# Fitting a nanobody to the helices of a Vibrio Hpt domain

A lone tryptophan stands out among the residues of this site, a helical surface on an Hpt domain-containing protein from Vibrio. The binder was a nanobody of 124 residues. All structures and changes in binding described here were predicted, and none was measured.

Target sequence: MSSQSLPILDHTVLERIIEDTGREVLPLLFESYRAESSDWMNTINQAIVDKDTEQLEFGVHSLASTSLSLGVLALGHTARKIEHLCLAGKLDEAVTHHQHLVGLLHSSHQALEQFSNELGSDT

Starting nanobody: QVQLQESGGGLVQAGGSLRLSCAASEHIPDTYAMGWFRQAPGKEREFVAAIYLRINFTYYADSVKGRFTISRDNAKRTQYLQMSSLKPEDTAVYYCAAKGGLGLLSTEDEYAYWGQGTQVTVSS

Modelled complex:
């Protein structure tokens, strides 16, 4: 039952942002998110190399928060799972999710780009 | 923990101008948004203006668009709300606020940090 994958994007979050400030802001937000999420992933990668559970926790917490605020759902949920494992002192188990997290970052950036392209084609 | 402090409120005649300042006690990451809200007596607090810091994107409530301008001085950790062509209905306590993340600009529940407010009174 709960083994189903979460969608990459929660479109309802993105639609609320459009209702809030219009769609013109979204390409700018996506560009900013791409830079920020990549920086957090670099922090996460280094924390894993260093076996630094506190830095890993901070990195995935930050990635989850910024991802969920834009409706980047699967990535944000996976980062939250790693955060909870870090808080439980389970670094080895947390690290087993790293490759999935990296893959989700790439898929999420592609999905946001596609969403942005579809907004532009509506003119 | 970030603390925000407004200043620059006061009494002004209709048609006049006023500049509010919002100083932060420490550096606000550029991944944050900063906002201005106001509350008139007997009314709910309402959105006035906001800015996403990193992208320098500003957004204004319809009631103030063209009259109010948000700006900031990164070096001074200070945001400004320039108010022009003031009307008696602009009379309110004005609050500055900050939020992390990229979510909604005009929704006050998204803002985690708030100033104590500064009174603006516009006489007719």
């Amino acid at each position: 039952m709960s083994s189903q994958s979460l969608p990459i994007l929660d479109h309802t979050v993105l639609e609320r942002i459009i209702e809030d400030t219009g769609r013109e802001v979204l390409p700018l937000l996506f560009e900013s998110y791409r830079a920020e999420s990549s920086d957090w992933m670099n922090t996460i990668n280094q924390a894993i190399v260093d076996k630094d559970t506190e830095q890993l926790e901070f990195g995935v917490h930050s990635l989850a928060s910024t991802s969920l605020s834009l409706g980047v759902l699967a990535l944000g949920h996976t980062a939250r799972k790693i955060e909870h494992l870090c808080l439980a002192g389970k670094l080895d188990e947390a690290v087993t999710h790293h490759q999935h997290l990296v893959g989700l970052l790439h898929s999420s950036h592609q999905a946001l780009e596609q969403f942005s392209n579809e907004l532009g084609s509506d003119t | 923990q970030v603390q925000l402090q407004e200043s620059g409120g006061g009494l002004v005649q209709a048609g006049g101008s006023l500049r509010l300042s919002c100083a932060a006690s420490e550096h606000i990451p550029d991944t944050y948004a900063m906002g201005w809200f106001r509350q008139a007596p007997g009314k709910e607090r309402e959105f006035v203006a906001a800015i996403y810091l990193r992208i320098n994107f500003t957004y204004y409530a319809d009631s103030v668009k063209g009259r109010f301008t948000i700006s900031r001085d990164n070096a001074k950790r200070t945001q400004y709300l320039q108010m022009s062509s003031l009307k008696p209905e602009d009379t309110a306590v004005y609050y500055c606020a900050a939020k992390g993340g990229l979510g909604l600009l005009s929704t006050e529940d998204e803002y985690a940090y708030w100033g104590q407010g500064t009174q603006v009174t516009v006489s007719s």

Numbering runs sequentially along each chain, without an antibody scheme. The site combined a hydrophobic patch (Val25, Leu28, Leu29, Tyr33, Leu70) with two acids, Asp20 and Glu36; the tryptophan was Trp40. Each round mutated the nanobody's running best and was compared with it.

## Round 1: T31N, F57K, S106K

In the starting nanobody, CDR1 Thr31 rested against target Glu36, CDR2 Phe57 against Val25, and CDR3 Ser106 hydrogen-bonded to Asp20. Predicted affinity was higher, and all three mutations were kept.

Asn31 added a hydrogen bond to Glu36, Lys57 lay against Leu28, and Lys106 bonded to the backbone of Asp20 while packing against that residue. Added positive charge may have suited this acidic site, but no mutation could be credited alone.

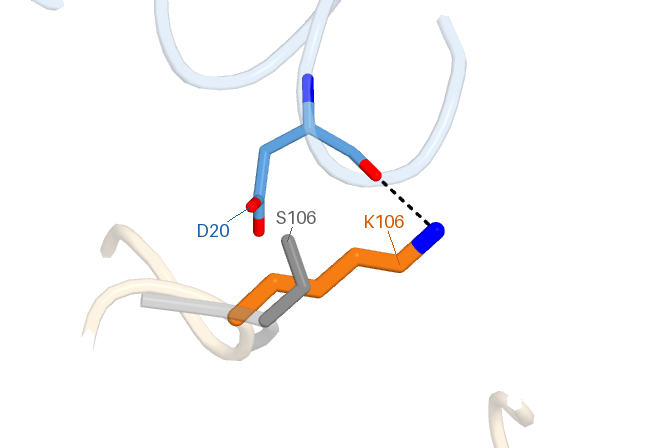
S106K beside target Asp20, with the old side chain gray, the new one orange and target residues blue. Only one of the repeated predictions is pictured each time, with dashes for its possible hydrogen bonds; a bond that most other predictions lack is treated as absent in the text.

## Round 2: L102G, K106D

CDR3 Leu102 sat against target Leu29, Tyr33 and Leu70, its backbone bonded to Ser69, while Lys106 held Asp20. The calculation strongly disfavored the pair, which was dropped.

No reliable complex emerged. Glycine removed a hydrophobic anchor and aspartate brought a like charge toward Asp20; either could have been responsible.

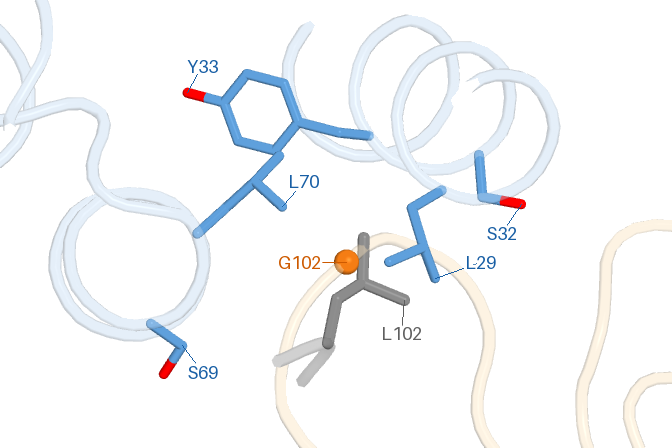
L102G among target Leu29, Tyr33, Ser69 and Leu70.

## Round 3: L102Y

The same leucine, lodged against target Leu29, Tyr33 and Leu70, became tyrosine. Predicted binding was improved, and Tyr102 joined the running best.

The ring kept those contacts and reached Ser32, Thr66 and Ser69. New hydrogen bonds went to Ser32, Glu36 and the backbone of Tyr33. Tyrosine probably suited this hollow because it offered a broad nonpolar face tipped with a hydroxyl.

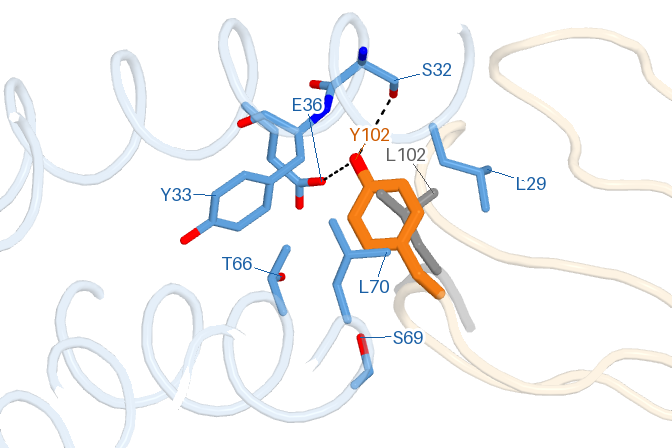
L102Y with target Leu29, Ser32, Tyr33, Glu36, Thr66, Ser69 and Leu70.

## Round 4: D30R, N31T

In CDR1, Asp30 had no lasting contact with the target, and Asn31 hydrogen-bonded to Glu36. Predicted affinity was much higher, so both mutations were carried forward.

Arg30 formed a salt bridge with Glu36 and lay against Trp40, whereas the restored Thr31 made no consistent contact. Nanobody Tyr32 now bonded to Glu36 and Trp40, and Tyr102 gave up its bond to Glu36. Replacing an acid with a base near Glu36 was the likeliest cause, although it was not tested alone.

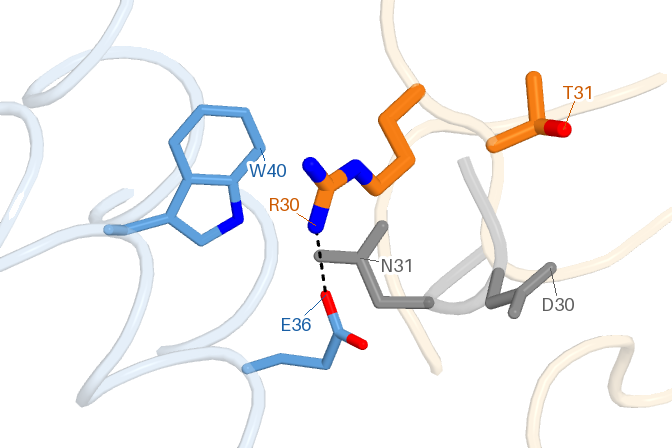
D30R and N31T near target Glu36 and Trp40, with the old binder overlaid on the new pose.

## Round 5: L105F

CDR3 Leu105 leaned on target Thr21 and bonded through its backbone to Asp20. With phenylalanine there, predicted binding was sharply reduced, and leucine stayed.

Phe105 kept both interactions, so local contacts did not explain the result. Farther away, the Arg30 salt bridge and the bond from Tyr32 to target Trp40 disappeared, suggesting that the ring shifted how the nanobody sat.

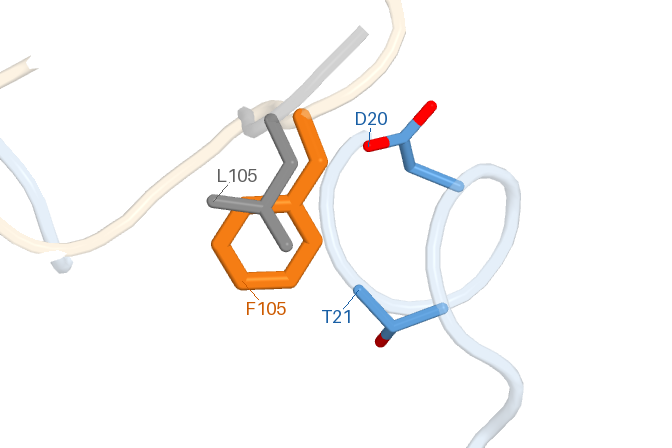
L105F beside target Asp20 and Thr21.

## Round 6: Y32T

CDR1 Tyr32 hydrogen-bonded to target Glu36 and Trp40 and touched Thr66. Threonine gave much lower predicted affinity and was discarded.

Thr32 had no stable contact, and both Arg30 and CDR2 Arg54 lost their salt bridges to Glu36. Threonine also has a hydroxyl, but presumably lacked the reach to support this network.

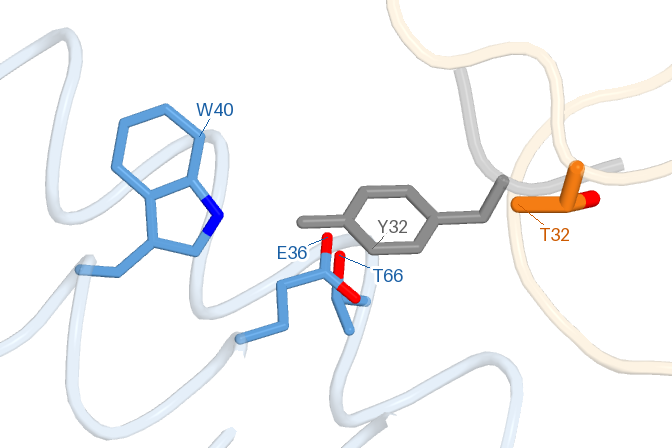
Y32T with target Glu36, Trp40 and Thr66.

## Round 7: G101A, L105I

CDR3 Gly101 skimmed target Ser65, Thr66 and Ser69, and Leu105 engaged Asp20 and Thr21. These small changes were heavily disfavored by the calculation, and neither was kept.

Ile105 retained leucine's contacts, and Ala101 only grazed Ser69. However, nanobody Gly103 lost its backbone hydrogen bond to Ser69. Even a methyl at 101 may have disturbed the loop, though isoleucine's different branching could also have mattered.

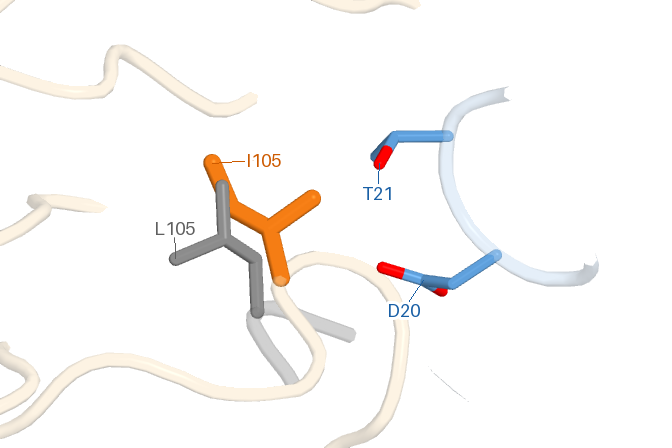
L105I next to target Asp20 and Thr21.

## Round 8: Y52F, I55L, G101R

In CDR2, Tyr52 covered target Val25 and Leu29, and Ile55 covered Leu28 and Leu29; CDR3 Gly101 lay lightly against Ser65, Thr66 and Ser69. Predicted affinity fell steeply, leaving the running best in place.

Phe52 stayed on the hydrophobic patch, but Leu55 moved to the polar Glu31 and Ser32, and Arg101 merely brushed Ser69. Arg30 lost both its partners. Poorer coverage by residue 55 or strain at 101 could have contributed.

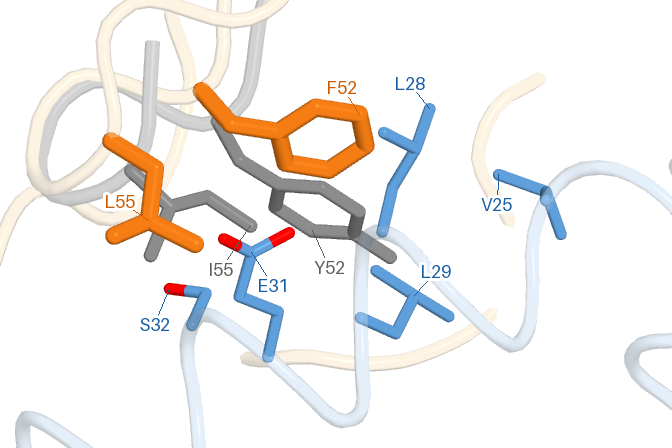
Y52F and I55L with target Val25, Leu28, Leu29, Glu31 and Ser32, the old binder overlaid on the new pose.

## Round 9: G103T

CDR3 Gly103 shared a backbone-to-backbone hydrogen bond with target Ser69. Threonine greatly reduced predicted binding and was not adopted.

Thr103 touched Ile17 and Ser69, but the backbone bond was gone, as was Arg30's hold on Glu36 and Trp40. Glycine probably allowed a close approach that a branched side chain obstructed.

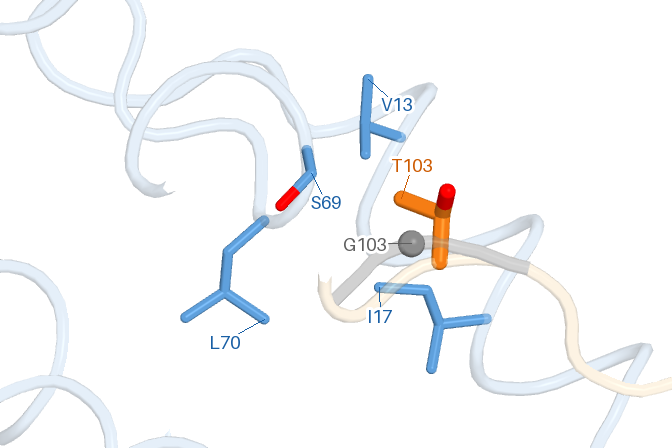
G103T among target Val13, Ile17, Ser69 and Leu70.

## Round 10: R30D, E110R

Arg30 engaged target Glu36 and Trp40, while CDR3 Glu110 had no regular partner on the target. Predicted affinity was lower, and the pair was set aside.

Neither new residue held the target, and Tyr32 lost its bonds to Glu36 and Trp40. The mutations left net charge unchanged, so the location of the positive charge seemed to matter, consistent with round 4.

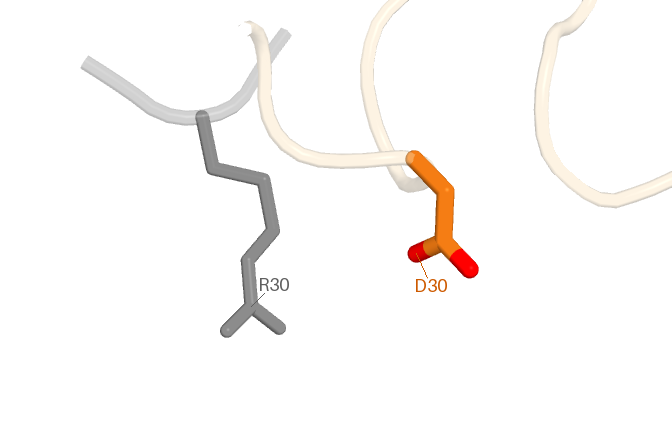
R30D with the old binder overlaid on the new pose and no target residue near enough to draw.

## Round 11: G101H

Gly101, in glancing contact with target Ser65, Thr66 and Ser69, was now mutated alone. The calculation strongly disfavored histidine, so glycine remained.

His101 pressed against Ser69, and Gly103 again lost its backbone bond there. Together with the alanine and arginine variants, this suggested that the loop accommodated a side chain at 101 poorly.

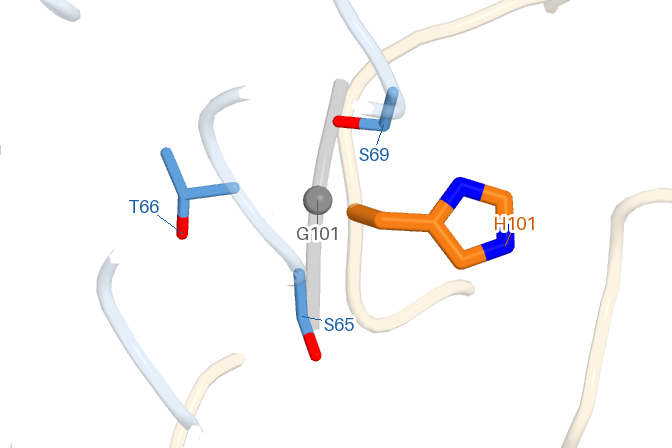
G101H facing target Ser65, Thr66 and Ser69.

## Round 12: Y52L, Y102G, L105F

Tyr52 lay on target Val25 and Leu29, Tyr102 filled the hollow by Tyr33 and Leu70, and Leu105 met Asp20 and Thr21. Predicted binding was greatly reduced, and nothing was retained.

The variant could not be placed with confidence. L105F had already been costly alone, and removing both tyrosine rings probably compounded the loss.

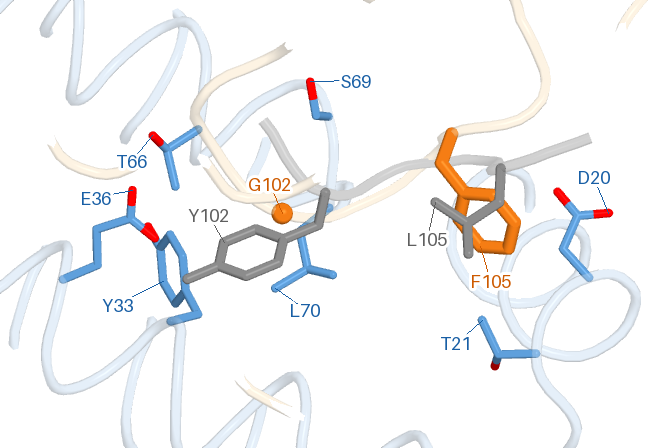
Y102G and L105F with target Asp20, Thr21, Tyr33, Glu36, Thr66, Ser69 and Leu70.

## Round 13: P29L, R54S, I55W

CDR1 Pro29 grazed target Phe58, Arg54 formed a salt bridge with Glu36, and Ile55 rested on Leu28 and Leu29. This combination had far lower predicted affinity and was rejected.

The nanobody's new Leu29 and Ser54 found no lasting partners, while Trp55 kept isoleucine's contacts. Losing the salt bridge was a plausible cause, but tryptophan's bulk or a looser CDR1 could not be excluded.

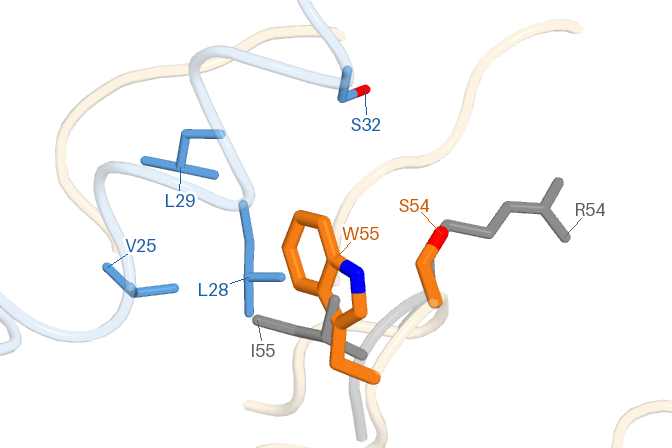
I55W and R54S near target Val25, Leu28, Leu29 and Ser32, with the old binder overlaid on the new pose.

## Round 14: Y52M

Tyr52, lying over target Val25 and Leu29, became methionine. Predicted binding dropped markedly, and tyrosine was retained.

Met52 touched the same residues, so its own contacts offered no explanation. The Arg30 salt bridge and Tyr32's bond to Trp40 vanished, perhaps because tyrosine had helped to set the nanobody's orientation.

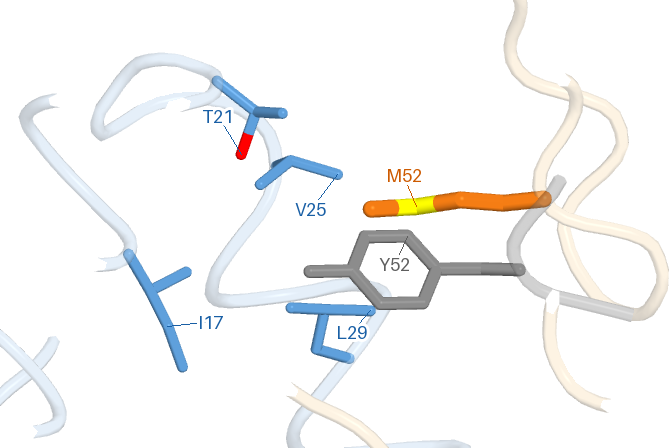
Y52M with target Ile17, Thr21, Val25 and Leu29.

## Round 15: R30E, Y52T, G100S

Arg30 held target Glu36 and Trp40, Tyr52 covered Val25 and Leu29, and CDR3 Gly100 brushed Ser65 and Thr66. The calculation weighed heavily against these mutations, and the running best stood.

The binding geometry was uncertain. Glu30 could have repelled Glu36, and Thr52 offered less nonpolar surface; the part played by Ser100 was unknown.

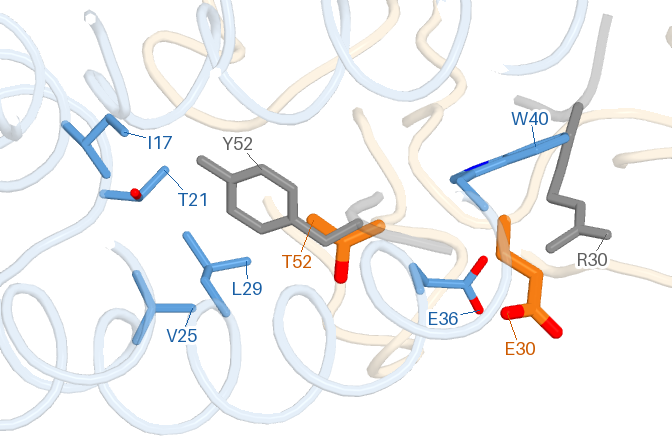
R30E and Y52T near target Val25, Leu29, Glu36 and Trp40, with the variant overlaid on the earlier pose.

## Round 16: R30D, Y52L, Y102G

Arg30 paired with target Glu36, while Tyr52 and Tyr102 shared Leu29 on the hydrophobic patch. Predicted affinity was much lower, and the variant was abandoned.

No dependable pose was found, as with every variant carrying Gly102. Charge pairing and aromatic packing were probably lost together.

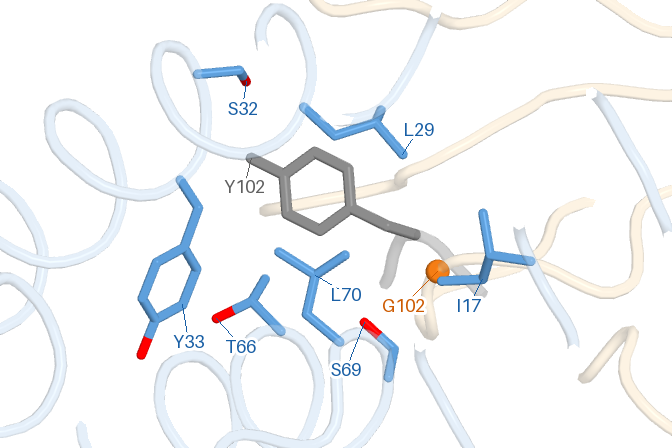
Y102G among target Leu29, Ser32, Tyr33, Thr66, Ser69 and Leu70, with the variant overlaid on the earlier pose.

## Round 17: R54I, G100P, G103R

Arg54 paired with target Glu36, Gly100 lightly touched Ser65 and Thr66, and Gly103 bonded to the backbone of Ser69. Predicted binding was severely reduced, and none of the mutations was kept.

The complex was too uncertain to interpret. Isoleucine could not form a salt bridge, and replacing both glycines may have distorted CDR3.

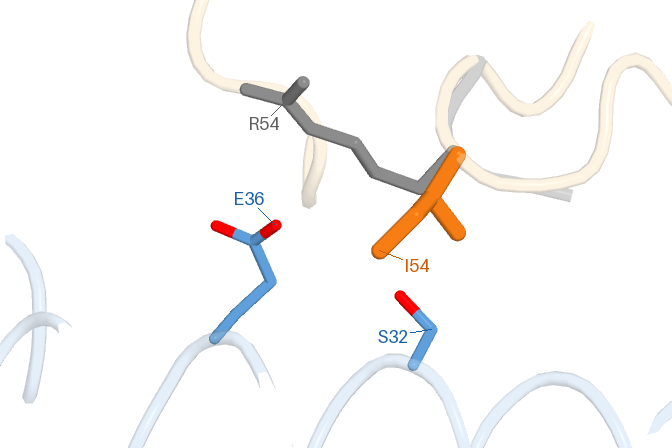
R54I near target Ser32 and Glu36, with the variant overlaid on the earlier pose.

## What the predictions favored

The best design came from round 4. It carried D30R, F57K, L102Y and S106K, had a confidently modelled interface, and showed much higher predicted affinity than the start.

Final nanobody: QVQLQESGGGLVQAGGSLRLSCAASEHIPRTYAMGWFRQAPGKEREFVAAIYLRINKTYYADSVKGRFTISRDNAKRTQYLQMSSLKPEDTAVYYCAAKGGYGLLKTEDEYAYWGQGTQVTVSS

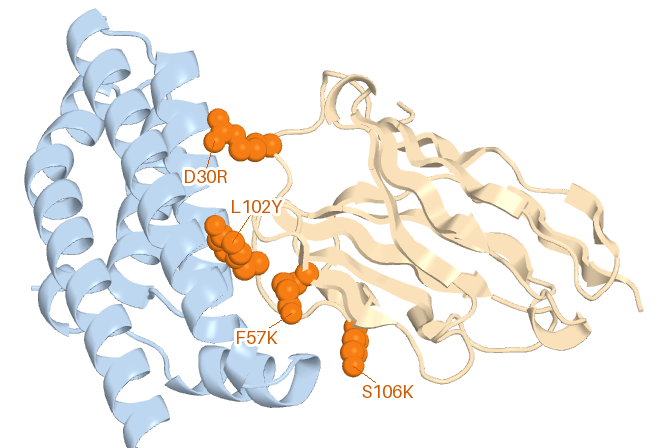
The final complex, with the target pale blue, the nanobody pale orange and side chains differing from the start as orange spheres.

The predictions favored tyrosine at nanobody position 102, combining hydrophobic packing with hydrogen bonds. Around target Glu36 and Trp40, they favored Arg30 and Tyr32, supported by Arg54. Tyr52 and Ile55 covered the patch at Val25, Leu28 and Leu29, with Lys57 alongside. Leu104, Leu105 and Lys106 gripped the helix bearing Asp20, and glycines at 101 and 103 appeared to let CDR3 approach Ser69 closely.

The calculation disfavored variants with an acid at 30 or 106, smaller residues at 32, 52 or 102, a substitute for Leu105, or side chains on the CDR3 glycines, though several of these were tested only in combination. Preserving a residue's own contacts was not enough: the favored design also kept the network around Glu36 and Trp40 intact.